Target, UPF0102 protein A2582_01510 from Candidatus Paceibacterota: MTGAIGEQIACDFLVKNGYQILDRNLVFKKHEIDLIALDKRHQELVFVEVKTRQTGQFGNPSNAVGKTKLKSLQYVAQQYLRTTDLRNLYRFDIIAVTPGGVEHFENVTWP

Starting minibinder, 72 residues: MEYIDRLSPSQREVFIELIEIRLNEEDAIEKLRDILDSYLDPEDYRTVNHMIRIVRRTSPEELREIKARLEQ

This is the structural model for those sequences.
Amino acid sequence: MTGAIGEQIACDFLVKNGYQILDRNLVFKKHEIDLIALDKRHQELVFVEVKTRQTGQFGNPSNAVGKTKLKSLQYVAQQYLRTTDLRNLYRFDIIAVTPGGVEHFENVTWP
Amino acid sequence: MEYIDRLSPSQREVFIELIEIRLNEEDAIEKLRDILDSYLDPEDYRTVNHMIRIVRRTSPEELREIKARLEQ
Repeated sequence: MTGAIGEQIACDFLVKNGYQILDRNLVFKKHEIDLIALDKRHQELVFVEVKTRQTGQFGNPSNAVGKTKLKSLQYVAQQYLRTTDLRNLYRFDIIAVTPGGVEHFENVTWP
Repeated sequence: MEYIDRLSPSQREVFIELIEIRLNEEDAIEKLRDILDSYLDPEDYRTVNHMIRIVRRTSPEELREIKARLEQ
């Protein structure tokens, strides 16, 4: 499964589950994010990393976000908030896409 | 280890203040956001953002329990 296909599957999944896609493939300086969505239920901005796997079982544990990646994600979040003048609370999620389906890991910044 | 056990003394004081605002003021969200925006350090901002998410999503009864634990 290609990354572009996995990303589209993640977008479709989020829309189906009550999110609004705000931006895709944003880059601030050298830091990037796959998706930015609005969780309409909680009114939270969600910065999403999409992981695609060619094989795997459902229920695999999500990986903790390392310190370097966390700093990169935080930079993107604060640049996005500043440039859009949004005052929303935010979180970081991972969406794992496999041929067998989609797993959504919410608020993964607590290793 | 529970989240509140990892907080510094100053972080505990901030969390208590945020909870008190949520429990004692109607339409507290604007005040909570103003407090968040006062933090310039990225890691402090991320920490307070997370605290406010907890405060908004947690029932008043549970918040009172959390506050009591923070004050111990």

The target site comprised helical residues (L70, Q74, Y75, Q78), strand residues (E44, Y90, R91, F92) and loops (H42, R87–L89, N107, T109–P111). Binder helix 3 faced target R87, and helix 4 made most of the other contacts. All structures and changes in binding were computed, and none was checked by measurement.

Step 1 made P42L and N49D in helix 4 of the starting design, and the variant seemed, by prediction, to bind far less strongly. P42 had only grazed target Q74 and Q78, whereas N49 had packed against target L89 and Y90 and hydrogen-bonded to the Y90 backbone. No reliable pose emerged. Aspartate lacks asparagine's side-chain hydrogen-bond donor, which may have mattered.

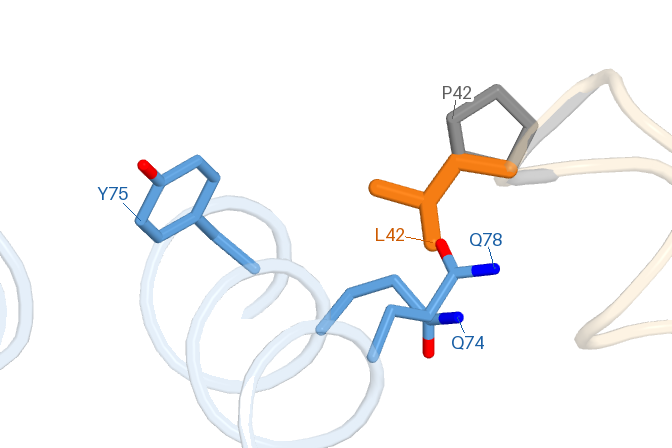
P42L near target Q74, Y75 and Q78, overlaid on the earlier pose, with the old side chain gray, the new one orange and target residues blue. Here and below, any dashes link polar atoms that lie close in one sampled model; the description keeps to bonds found in a majority of the models.

After R33M, D37E and P42M in step 2, predicted binding was stronger. In helix 3, R33 had packed only against target R87; M33 also reached N88 and L89, and plausibly helped by removing a positive charge beside that arginine. E37 kept the salt bridge to R87, while M42 merely brushed target Q78. Binder D41 gained a salt bridge to target R82, and binder E30 lost its own to R87. This variant became the current lead.

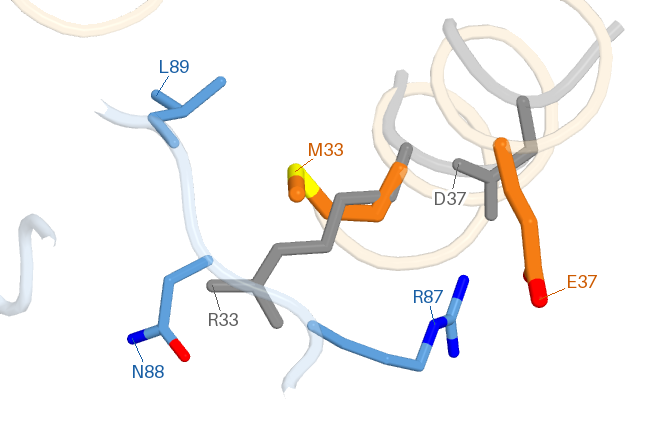
R33M and D37E beside target R87, N88 and L89.

Step 3 introduced E43D, Y45R and T58S, and next to the current lead the variant was predicted to bind far worse. Only Y45, in helix 4, had made steady contacts, lying against target Q78, L81 and Y90. The variant could not be placed reliably, leaving the cause unresolved.

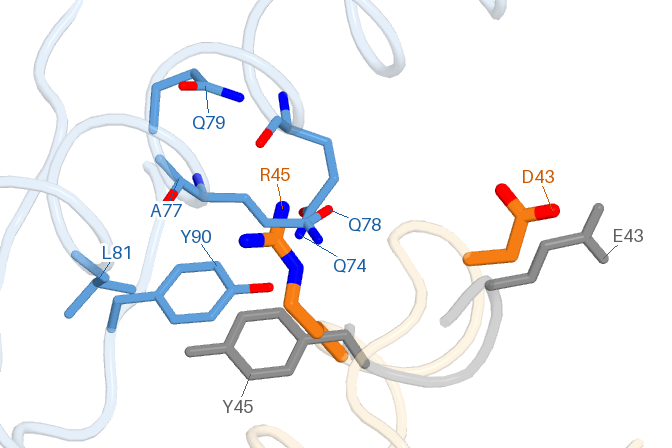
Y45R and E43D, overlaid on the earlier pose, near target Q78, L81 and Y90.

With N49S and R57K in step 4, modelled binding worsened sharply. Both positions lay in helix 4, where N49 had bonded to the target Y90 backbone and R57 had packed against target H42 and paired with E44. The shorter replacements may have reached these partners poorly, but no dependable pose was available to show it.

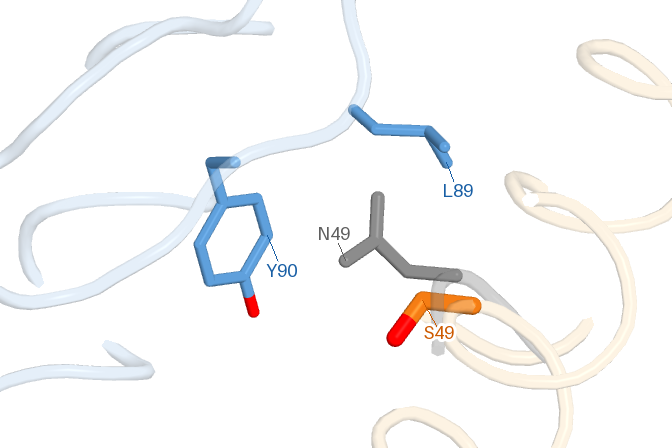
N49S beside target L89 and Y90.

Step 5 combined Y45R, T47V and H50N, which on this prediction would make binding much weaker. Y45 had rested on target Q78, L81 and Y90, T47 had grazed target W110, and H50 had packed against and hydrogen-bonded to W110. The binder shifted, none of the new residues held a steady contact, and binder E37 lost its salt bridge to target R87.

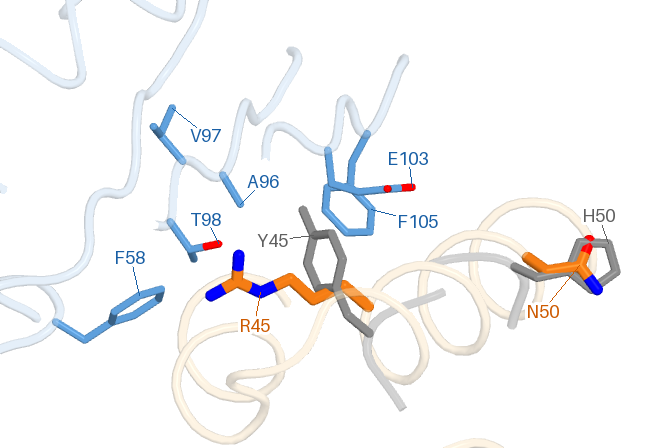
Y45R and H50N, with the old binder overlaid on the new pose, near target F58, V97 and F105.

In step 6, R46I and R53N greatly hurt predicted binding. In helix 4, R46 had lain against target L70, Q74 and W110 and bonded to the T109 backbone, while R53 had touched target L89 and formed a salt bridge with E44. No trustworthy pose was found. Both replacements sacrificed reach, and asparagine could not supply the charge pairing.

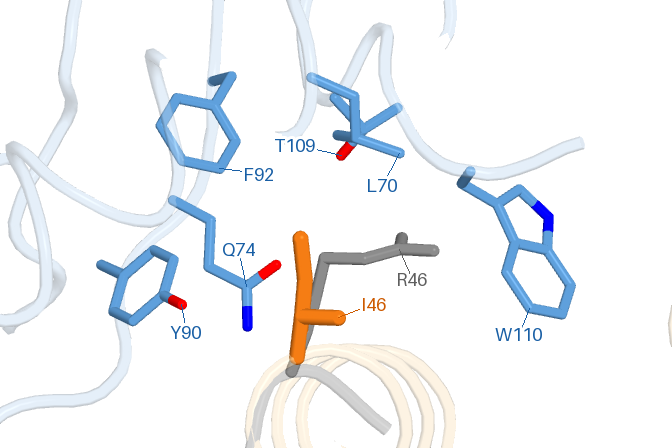
R46I among target L70, Q74, Y90, F92, T109 and W110.

Step 7 paired N49D with R53K, and the model suggested far weaker binding than for the current lead. Again the pose was undetermined. Lysine kept the charge that had paired with target E44, but lacked arginine's broad hydrogen-bonding group. N49D had now appeared twice without a reliable pose, consistent with a need for the bond to the target Y90 backbone, although it was never tested alone.

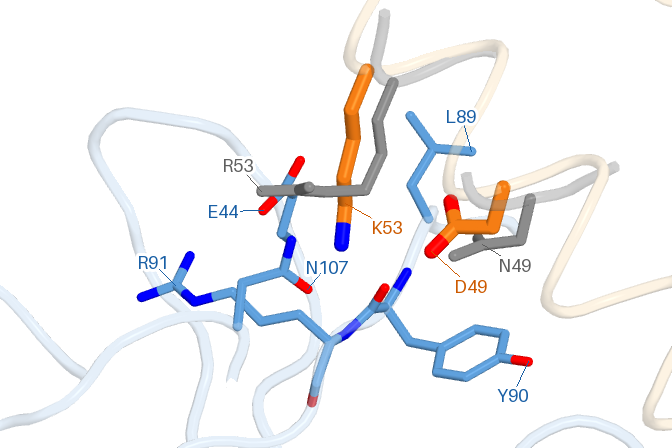
N49D and R53K, overlaid on the earlier pose, near target E44, Y90 and R91.

After R46F, H50N and I52A in step 8, computed binding was stronger. F46 gave up arginine's backbone hydrogen bond but packed against target L70, Q74, F92, T109 and W110, a largely nonpolar patch that plausibly suited an aromatic ring. N50 lost the hydrogen bond to W110 while staying in contact, and the smaller A52 still reached target L89. Binder R53 regained a hydrogen bond to target N107. The three edits were carried forward together.

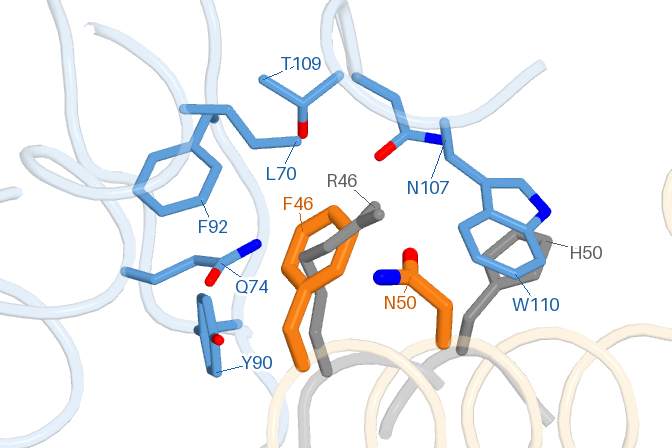
R46F and H50N beside target L70, Q74, F92 and W110.

Step 9 made I29Y and Y45R, and the variant was predicted to bind better than the current lead. In helix 3, I29 had made no steady contact, whereas the longer, polar Y29 hydrogen-bonded to the target R87 backbone. R45 surrendered tyrosine's packing and only grazed target Y90; binder M42 settled against target Q74, and the contacts with target R82 disappeared. Both edits were kept. Evidently Y45R, also present in steps 3 and 5, could be accommodated in this setting.

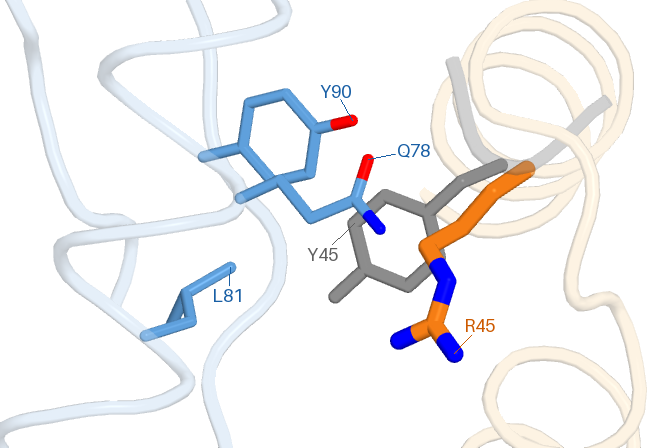
Y45R near target Q78, L81 and Y90.

With S10A, D27N and T47V in step 10, predicted binding held about level. Positions 10, in helix 2, and 27, in a loop, made no steady contact before or after. V47 skimmed target W110 as the similarly sized threonine had, and binder F46 traded target Y90 for W110. The current lead was unchanged.

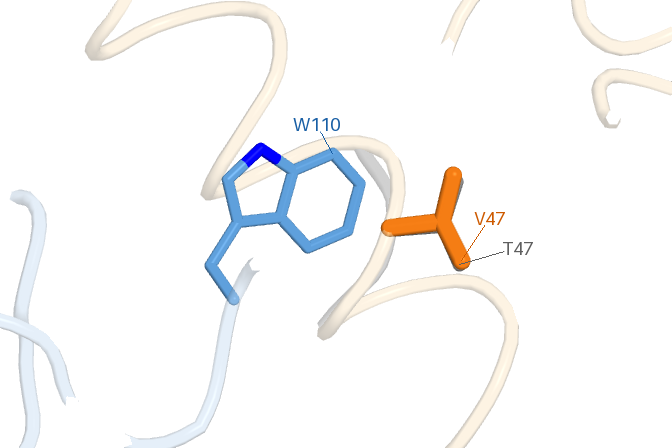
T47V beside target W110.

Step 11 introduced M42G, F46L and N49E, which on this prediction would weaken binding. M42 had packed against target Q74 and Y75, but glycine, with no side chain and a poor helix former, scarcely met Q74. L46 retained most of phenylalanine's partners but lost target T109. E49 kept a hydrogen bond to the target Y90 backbone, so an acid here did not necessarily abolish the pose. Reduced packing at 42 and 46 was one possible cause.

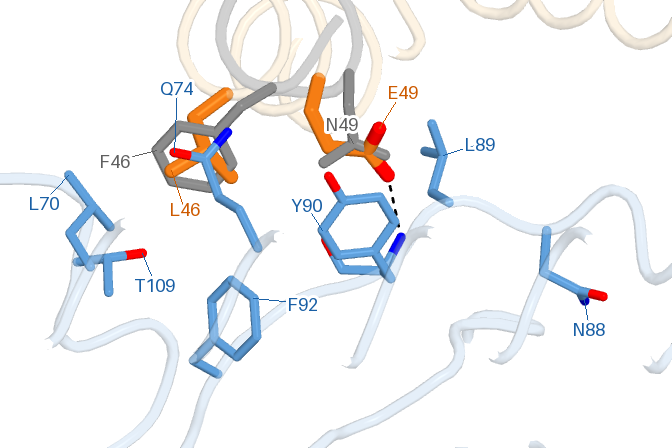
F46L and N49E among target L70, L89, Y90, F92 and T109.

In step 12, R6Y, D34E and R56H hurt modelled binding. In helix 1, position 6 lost a marginal contact with target P111. E34, despite its unchanged charge, lost aspartate's salt bridge to target R87, and binder Y29 lost its bond to that residue's backbone. R56 had bonded to the target H42 backbone and packed against L89, while histidine only brushed them. The looser hold on R87 may have contributed.

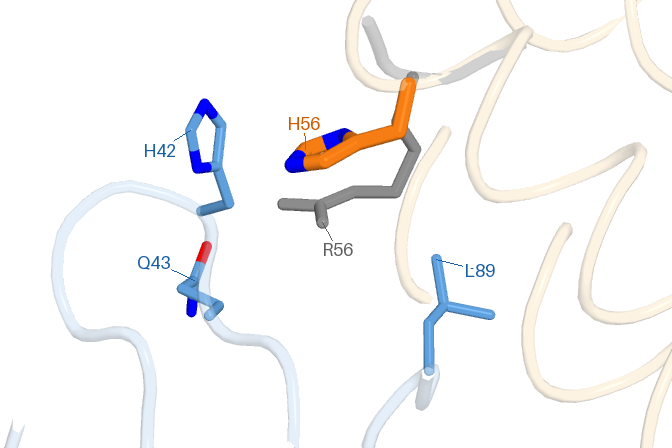
R56H near target H42, Q43 and L89.

Step 13 made S8T and T47V, and the variant was predicted to bind about as strongly as the current lead. Loop position 8 remained without steady contact. V47 now packed against target W110, but binder I54 lost its contact there, perhaps offsetting any gain. Neither edit was kept.

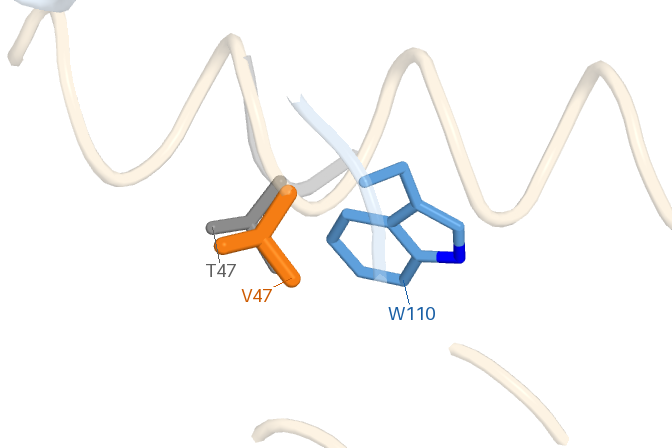
T47V next to target W110.

After E37I and A52R in step 14, predicted binding was far weaker. Isoleucine could not replace the salt bridge to target R87, and binder Y29 and M33 also lost their contacts with that residue. R52 still packed against target L89, but its bulk and charge may have crowded the loop. Either edit could have loosened helix 3's grip.

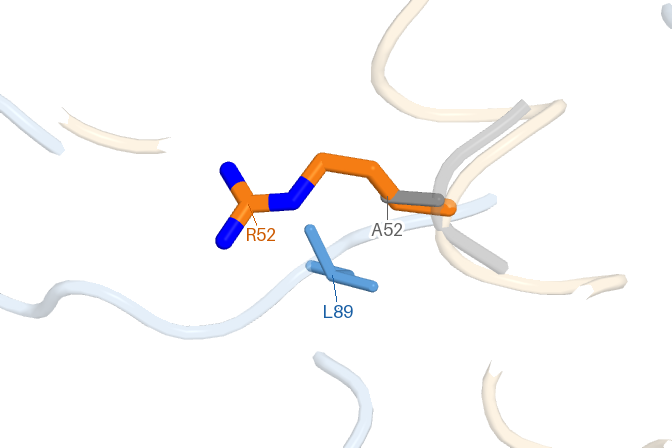
A52R beside target L89.

Step 15 combined S8T, E20D and T47V, and next to the current lead the variant bound about equally well in the model. Position 20, in helix 2, had no steady partner, and neither did position 8. Valine again packed against target W110, and binder N50 gained a hydrogen bond to target N107, without evident benefit. The edits were set aside.

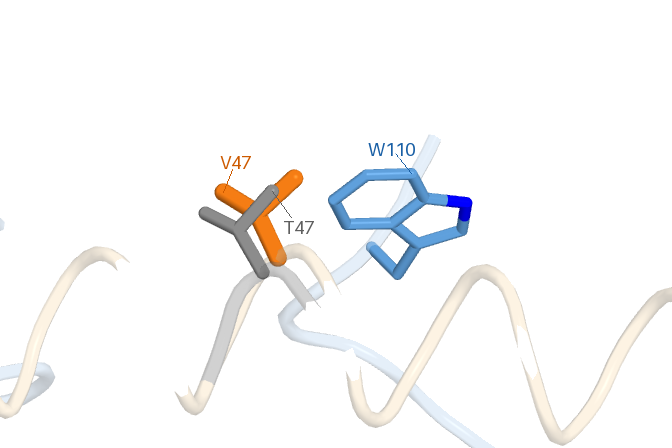
T47V against target W110.

With M42W, F46Y and R56A in step 16, computed binding stayed about the same. W42 packed against target Q78 and L81 instead of Q74 and Y75. Y46 remained against target L70, Y90 and F92 and hydrogen-bonded to T109. A56 lost the bond to the target H42 backbone, while binder Y29 exchanged its bond to target R87 for bonds to the Q43 and L89 backbones. Gains and losses may have cancelled, and the current lead stood.

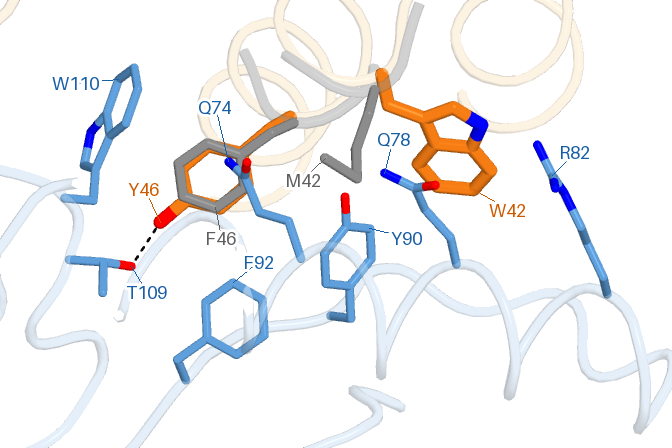
F46Y and M42W near target Q78, Y90, F92 and T109.

Step 17 made E37Q and T47V, which on this prediction would leave binding essentially unchanged. Q37 replaced the salt bridge to target R87 with a hydrogen bond and packing, and V47 only grazed target W110. A polar contact at 37 thus appeared sufficient without the charge. Neither edit was adopted.

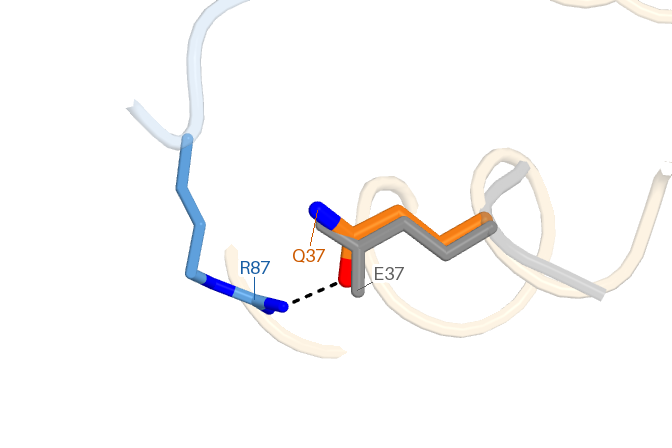
E37Q beside target R87.

The best design was that of step 9, carrying I29Y, R33M, D37E, P42M, Y45R, R46F, H50N and I52A. It had a confidently modelled interface and was predicted to bind far better than the start.

Its sequence: MEYIDRLSPSQREVFIELIEIRLNEEDAYEKLMDILESYLDMEDRFTVNNMARIVRRTSPEELREIKARLEQ

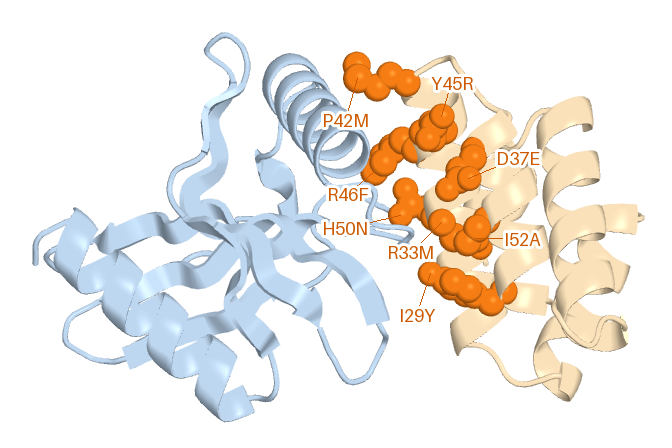
The final complex, with the target pale blue, the binder pale orange and side chains differing from the start as orange spheres.

Because edits came in groups, individual preferences remained inferences. Around target R87, the predictions favored acidic partners at binder positions 30, 34 and 37, with glutamine tolerated at 37, together with methionine at 33 along the loop and tyrosine at 29 to reach its backbone. In helix 4, they favored an aromatic ring at 46 against target L70, Y90 and F92, a large hydrophobic side chain at 42, asparagine at 49 for the target Y90 backbone, and alanine at 52 beside target L89. Arginines at 53 and 57 paired with target E44, and every variant replacing either lacked a reliable pose.

The predictions argued against variants with aspartate or serine at 49, isoleucine at 37 combined with arginine at 52, or glycine at 42 combined with leucine at 46 and glutamate at 49. Valine at 47 and small changes away from the interface offered no predicted gain.